Student: What surface does the binder cover on this target, a transcriptional repressor from Pasteurellaceae?

Tutor: A mostly helical face with aromatic and aliphatic side chains among polar ones. The binder, a 90-residue miniprotein, meets it with helices 3 and 4. All structures and effects here come from a prediction model, not measurement, and real binding may differ.

Student: The target is: MRQAKTDLAEQIFSATDRLMAREGLNQLSMHKLAKEANVAAGTIYLYFKNKDELLEQFAHRVFSMFMATLEKDFDETKPFFEQYRQMWKNIWYFLQENPTILSNLKQYESLPNFKDICKNIKNCRWDLFCHQAQKAGLLAELSEDILV

The starting binder is: SSEESLEEMRKILEDRGLPEDVIEKVMEAAEKFVEELEENDDASKRVTAAAKFNDFITDITEKALGEGSPENDLEFFNKIGFIVIKLLLQ

Co-folded model of the target and the binder:
């Protein structure tokens, strides 16, 4: 079996999504998260100092999942519009396969560092695409990047 | 609110200069999409409806804007895609 102890953080993050979808971000506690993840309360503290740190790392994990989905089948040799359509197709498919994440979309904005993550997007697929499109004259300067 | 998002969509279509008959077709499809969302709680079906609606807008506006327009209209299509997301989340 490829199930290793290193998967425990993802187990806790998945539990965070389920609890957030069911009870809301404001109702989360380390005890509830440990119970939902089926881990001992002491074990969760080995991975996360407190709820704020857990939620900060959780926000990075959510962002990473979206960025990873944008990479699927990406072909930079295609016209910019086709690259754009592929990225949206990937997002739609991802949301279809992840209804818990879909139900949480509005709540992710309330995570403690979410806005900072969005502002500091660098060298992700989206940022690179927009830079190349601006360079080619197909997109104005991104004074209104409104992914959120 | 859905009404605010629909008005935003109409304004984006008008600002781009699309023919009025195309704008009305898009807005009619948008209203049907909103009705479908209100009648369906299944997340997967709601996302499928959103993806199909986005594809419809892309196809009808691409045809209306002409053969060389899609690469020059990335900002327009980006704004439309985010409105579809806003509608989906309401």
């Amino acid at each position: 079996m490829r199930q290793a102890k290193t998967d425990l953080a993802e187990q806790i993050f998945s539990a965070t999504d389920r609890l957030m979808a069911r009870e809301g971000l404001n109702q989360l506690s380390m005890h509830k998260l440990a119970k939902e993840a089926n881990v001992a309360a002491g074990t969760i503290y080995l991975y996360f100092k407190n709820k704020d740190e857990l939620l900060e790392q959780f926000a990075h994990r959510v962002f990473s999942m979206f960025m990873a989905t944008l990479e699927k089948d990406f072909d930079e040799t295609k016209p910019f519009f086709e690259q754009y359509r592929q990225m949206w197709k990937n997002i739609w498919y991802f949301l279809q396969e992840n209804p818990t994440i879909l139900s949480n979309l509005k709540q992710y904005e309330s995570l403690p560092n979410f806005k900072d993550i969005c502002k500091n997007i660098k060298n992700c697929r989206w940022d690179l695409f927009c830079h190349q499109a601006q360079k080619a004259g197909l997109l104005a300067e991104l004074s209104e990047d409104i992914l959120v | 609110s859905s009404e605010e998002s629909l008005e935003e969509m109409r304004k984006i279509l008008e600002d781009r200069g699309l023919p009025e008959d195309v704008i009305e077709k898009v807005m009619e499809a948008a209203e049907k999409f909103v009705e479908e969302l209100e009648e369906n709680d299944d997340a997967s079906k709601r996302v499928t409806a959103a993806a199909k609606f986005n594809d419809f807008i892309t196809d009808i506006t691409e045809k209306a804007l002409g053969e060389g327009s899609p690469e020059n209209d990335l900002e327009f299509f980006n704004k439309i895609g985010f409105i579809v997301i806003k509608l989906l989340l309401q």

What do the mutations p.Glu75Trp and p.Leu88Glu do in helix 4?

Tutor: The predicted effect is negative, so the starting design remains the running best. Trp75 reaches target Leu138 and Glu141, but Glu88 puts a charge against target Leu102, where leucine offered a nonpolar partner. That mismatch may outweigh the added packing.

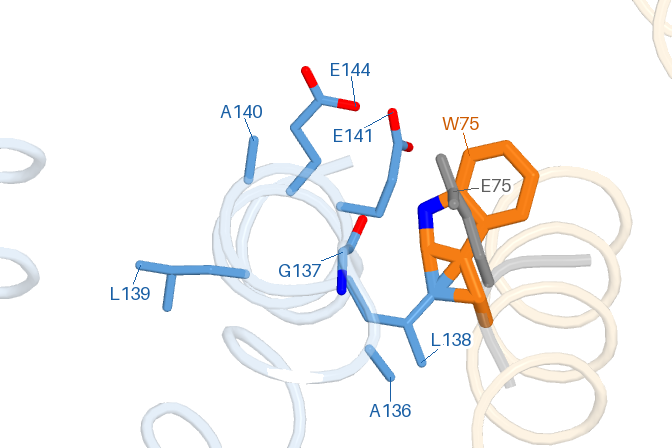
p.Glu75Trp near target Leu138 and Glu141, with the old side chain gray, the new one orange and target residues blue. Throughout, dashed lines are the polar contacts of just the one model drawn; only those that persist from model to model count as bonds in the text.

Student: And p.Ala50Thr with p.Val84Phe?

Tutor: Strongly negative: the model cannot place this mutant reliably. Both original residues lie against target Trp92, so larger ones may crowd its ring.

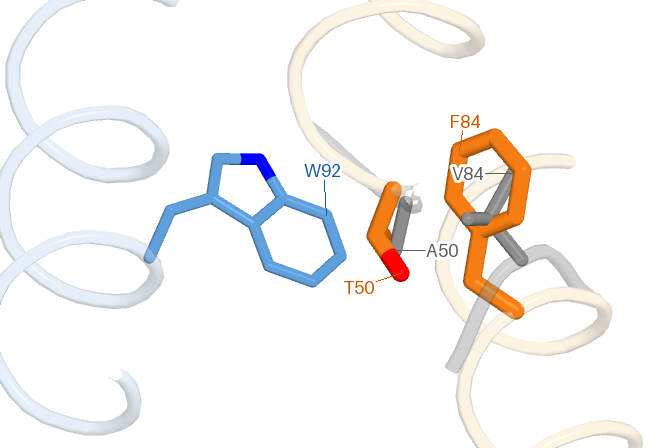
p.Ala50Thr and p.Val84Phe by target Trp92, overlaid on the earlier pose.

Student: What about p.Asp59Pro and p.Phe82Trp?

Tutor: The predicted effect is again large and negative, with no dependable arrangement. Proline removes a salt bridge to target Arg85 and may disrupt helix 3, while tryptophan adds bulk where Phe82 touches target Trp88 and Ile146. Either could be responsible.

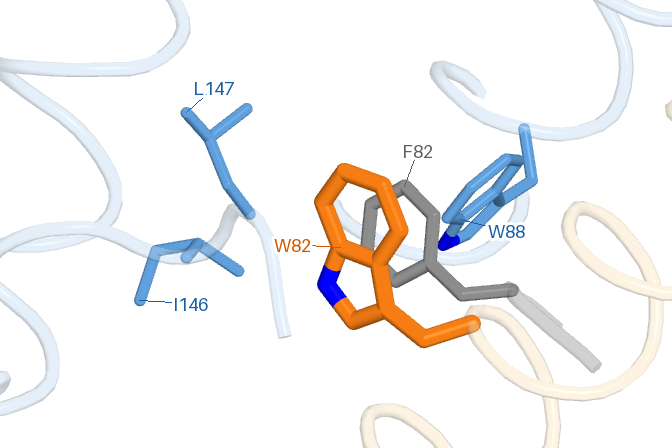
p.Phe82Trp beside target Trp88, Ile146 and Leu147.

Student: What does p.Ala43Gln do in helix 3?

Tutor: It has a large positive predicted effect, and becomes the running best. Alanine touches target Pro99, whereas the longer glutamine reaches target Leu102. The binder shifts, bringing its Asn78 into a hydrogen bond with target Trp88, though its Val47 loses some packing. The benefit may come from this repositioning as much as from the side chain.

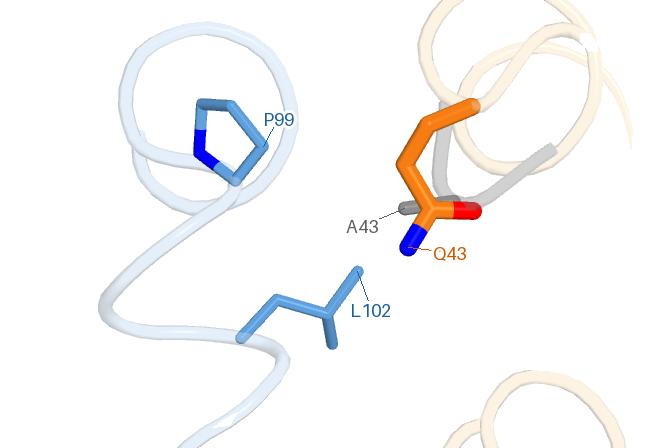
p.Ala43Gln with target Pro99 and Leu102.

Student: How about p.Pro70Leu, p.Glu71Val, p.Leu74Glu and p.Ile85Glu together?

Tutor: Strongly negative, and the docking becomes uncertain. Binder Leu74 rests on target Tyr84, and binder Ile85 on target Trp88, Trp92 and Leu95. Burying carboxylates there is probably costly, although none of the four mutations is isolated.

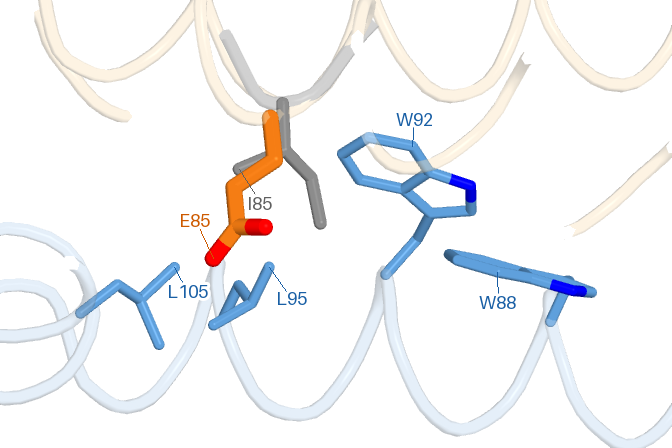
p.Ile85Glu among target Trp88, Trp92, Leu95 and Leu105, overlaid on the earlier pose.

Student: And p.Glu71Arg plus p.Leu88Ile?

Tutor: The prediction shows a large negative effect. Arg71 reaches target Ala140, where glutamate had no stable partner, and Ile88 keeps target Leu102. The binder moves and its Pro70 leaves target Phe80, but these contacts hardly explain so large a drop.

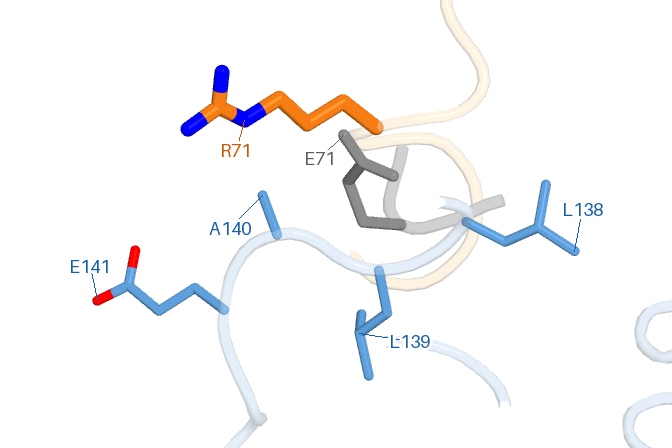
p.Glu71Arg beside target residues Leu138 to Glu141.

Student: What happens with p.Ala50Gly and p.Asn78Gly?

Tutor: Their predicted effect is strongly negative. Gly50 only grazes target Trp92, and Gly78 loses the hydrogen bond to target Trp88, making a backbone one with target Tyr84 instead as the binder shifts. Two glycines may also loosen the helices.

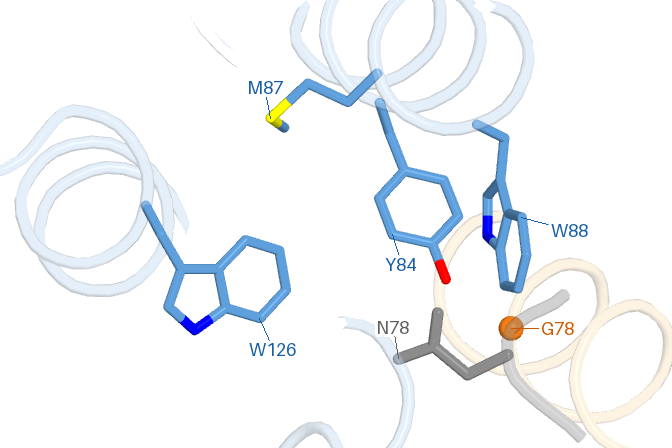
p.Asn78Gly near target Tyr84, Met87, Trp88 and Trp126.

Student: And p.Ala51Val with p.Glu75Lys?

Tutor: The effect comes out large and negative. Val51 still meets target Trp92, and Lys75 just brushes target Glu141. The binder is displaced and its Asp55 loses a salt bridge to target Arg85, perhaps because branched valine needs more room than alanine.

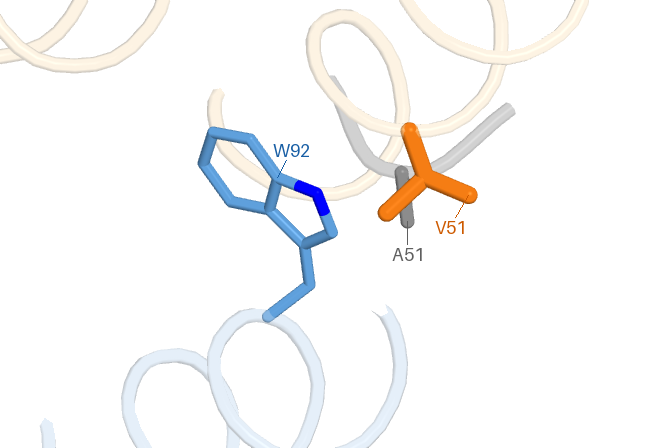
p.Ala51Val against target Trp92.

Student: What do p.Phe77Leu and p.Phe82Met do?

Tutor: This mutant's predicted effect is negative. Leu77 keeps target Phe81 and Tyr84, but Met82 scarcely reaches target Trp88, which phenylalanine lay against. Flat rings may cover this aromatic surface better.

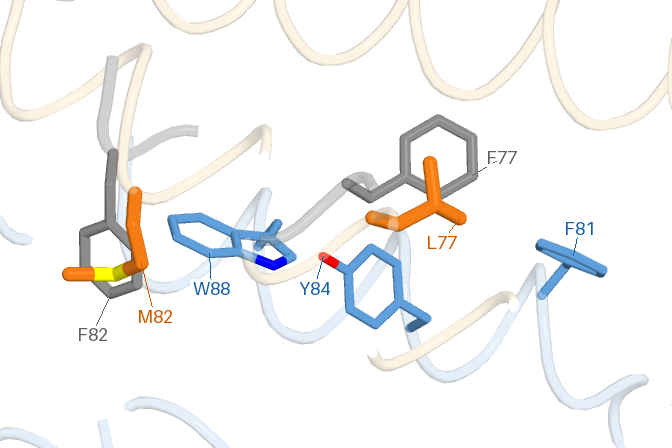
p.Phe77Leu and p.Phe82Met with target Phe81, Tyr84 and Trp88.

Student: How do p.Glu71Asp and p.Gly81Asp fare?

Tutor: The predicted effect is positive, making this the running best. Previously idle, position 71 now hydrogen-bonds to the backbone of target Phe80 and Phe81, as a short carboxylate often does near a helix's start. Binder Asp81 fills space glycine left beside target Trp88 and hydrogen-bonds to target Tyr84. In the shifted pose, binder Gln43 also bonds to target Ser103. Either mutation could be helping.

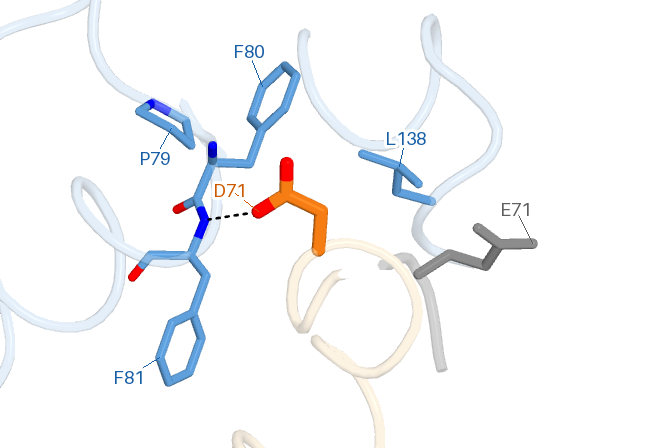
p.Glu71Asp by target Pro79, Phe80, Phe81 and Leu138, with the old binder overlaid on the new pose.

Student: What about p.Thr48Ala and p.Leu89Thr?

Tutor: The predicted effect is neutral, so neither is kept. Binder position 48 only skims target Gln96 either way. Thr89 retains target Leu105 and adds a backbone hydrogen bond with target Lys106, suggesting a tolerant edge.

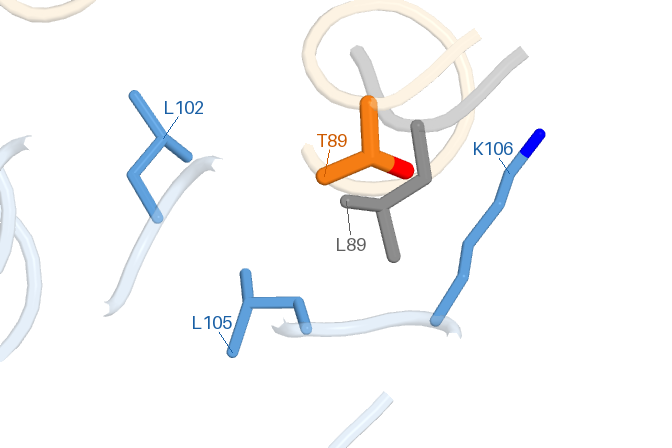
p.Leu89Thr near target Leu102, Leu105 and Lys106.

Student: And p.Phe77Tyr with p.Asp81His?

Tutor: Negative, in the prediction. Both keep their partners, including target Tyr84. The losses lie across on helix 3, where binder Asn54 loses a hydrogen bond to target Trp92, and binder Asp55 and Thr58 leave target Arg85. The extra bulk may nudge that helix.

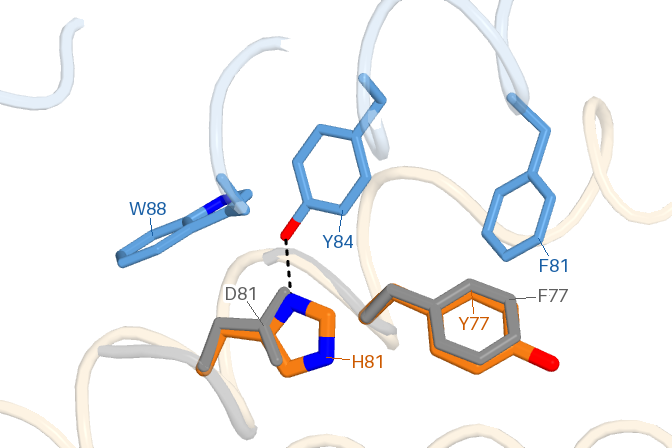
p.Phe77Tyr and p.Asp81His with target Phe81, Tyr84 and Trp88.

Student: What does p.Asp55Asn do alone?

Tutor: Its predicted effect is negligible, and aspartate stays. The salt bridge to target Arg85 becomes a hydrogen bond, so this charge appears dispensable.

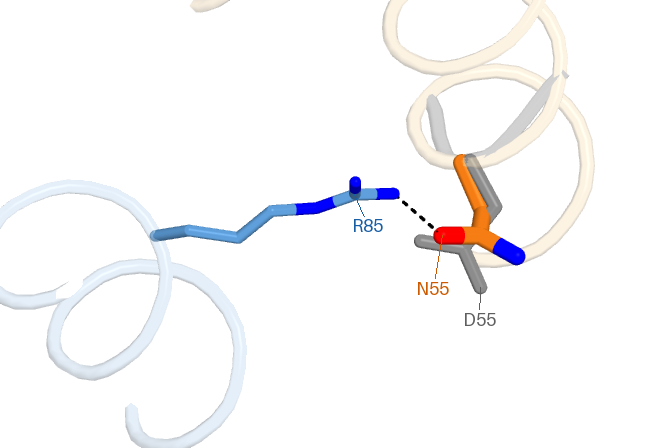
p.Asp55Asn facing target Arg85.

Student: And p.Pro70Ala with p.Leu74Ile?

Tutor: Neutral again, leaving the running best unchanged. Ala70 still touches target Phe81, and Ile74 keeps leucine's neighbours, including target Phe80, Tyr84 and Phe129. That pocket seems to accept either hydrophobic shape.

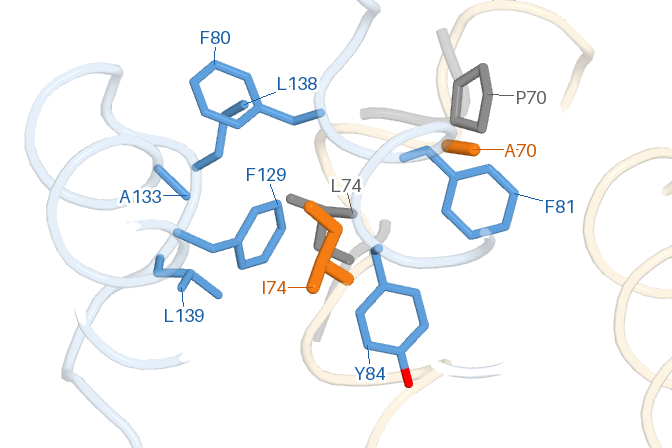
p.Pro70Ala and p.Leu74Ile among target Phe80, Phe81, Tyr84, Phe129 and Leu139.

Student: What about p.Ala50Phe?

Tutor: A negative effect is predicted. Phenylalanine meets target Trp92 as alanine does, but binder Ala51 loses its packing on that ring and Asn54 its hydrogen bond. The large side chain probably displaces its neighbours.

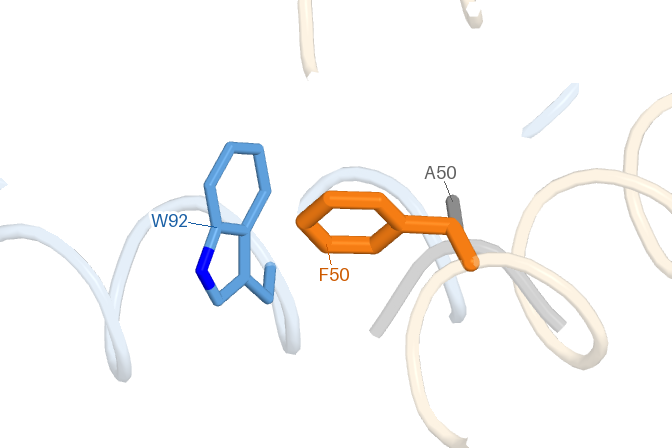
p.Ala50Phe against target Trp92.

Student: How do p.Thr58Ile and p.Asp81His turn out?

Tutor: Their predicted effect is negative. Ile58 nearly loses threonine's contact with target Phe81 and Arg85, and His81 still bonds to target Tyr84 but no longer packs against it. Both mutants with His81 lose the bond from binder Asn54 to target Trp92, which casts suspicion on histidine without isolating it.

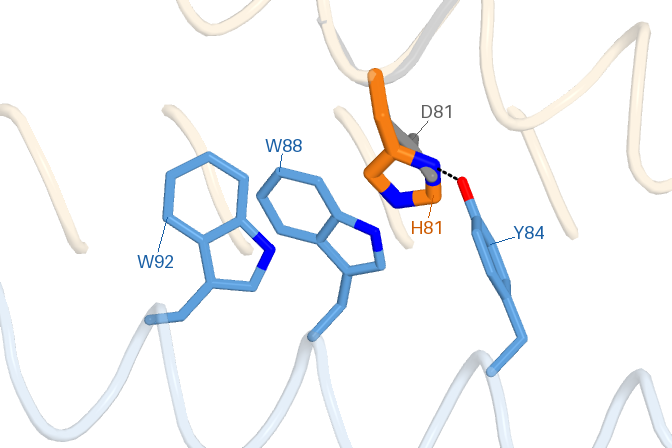
p.Asp81His among target Tyr84, Trp88 and Trp92.

Student: And p.Asp55Glu with p.Asn78Val?

Tutor: The predicted effect is about neutral, and they are not kept. Glu55 loses target Arg85, while Val78 stays against target Tyr84 without the backbone hydrogen bond. Neither polar link looks essential.

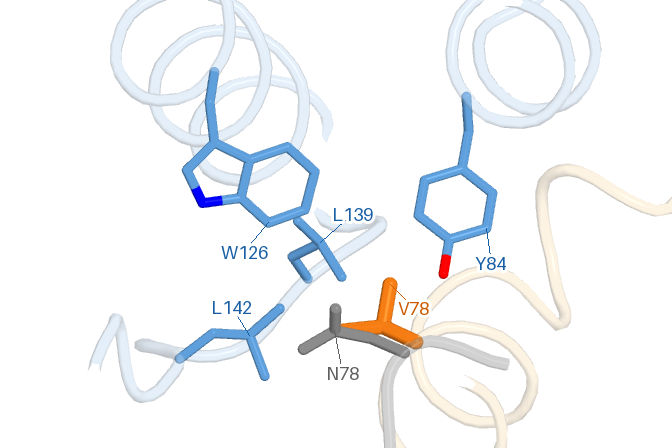
p.Asn78Val near target Tyr84, Trp126, Leu139 and Leu142.

Student: What about p.Val47Ala, p.Phe77Tyr, p.Asp81Met and p.Val84Ile?

Tutor: The predicted effect is positive, and this mutant becomes the running best. Met81 trades target Tyr84 for packing on both target Trp88 and Trp92, and Ile84 stays on the latter. Ala47 gives up target Leu102, and Tyr77 keeps only target Phe81. Binder Ser44 gains a bond to the backbone of target Gln96, while Asn54 and Asp59 lose their polar links. Flexible, nonpolar methionine plausibly suits the tryptophans, but no single mutation can take the credit.

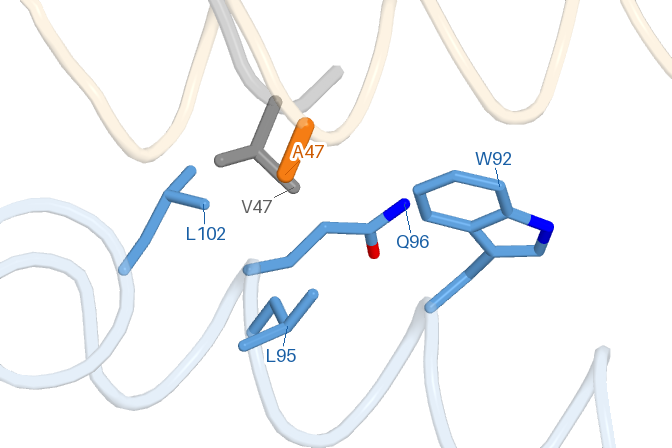
p.Val47Ala with target Trp92, Leu95, Gln96 and Leu102.

Student: Which design is best overall?

Tutor: That one, with a confidently modelled interface and a large positive predicted effect over the start. It carries Gln43, Ala47, Asp71, Tyr77, Met81 and Ile84: SSEESLEEMRKILEDRGLPEDVIEKVMEAAEKFVEELEENDDQSKRATAAAKFNDFITDITEKALGEGSPDNDLEFYNKIMFIIIKLLLQ

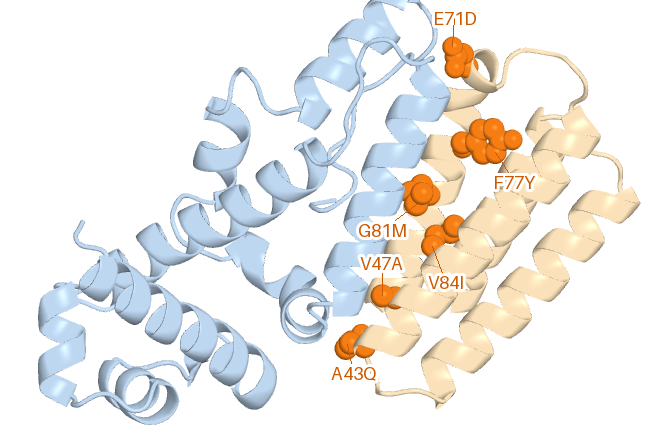
The final complex, with the target pale blue, the binder pale orange and side chains changed from the start as orange spheres.

Student: So what does this target want from a binder?

Tutor: The predictions favor nonpolar cover for target Trp88 and Trp92, with small alanines at binder positions 50 and 51 and larger hydrophobic residues at 81, 84 and 85. They favor leucine or isoleucine at binder 74, rings at 77 and 82, and leucine at 88. At the ends, binder Gln43 reaches target Leu102 and Ser103, and binder Asp71 meets the backbone of target Phe80 and Phe81. Binder positions 48, 55, 70 and 89 look more forgiving.

The clearest thing to avoid is bulk at binder 50. Carboxylates at 74, 85 or 88, histidine at 81, and new glycines or prolines within the helices also look unfavorable, though that evidence comes only from combined mutations.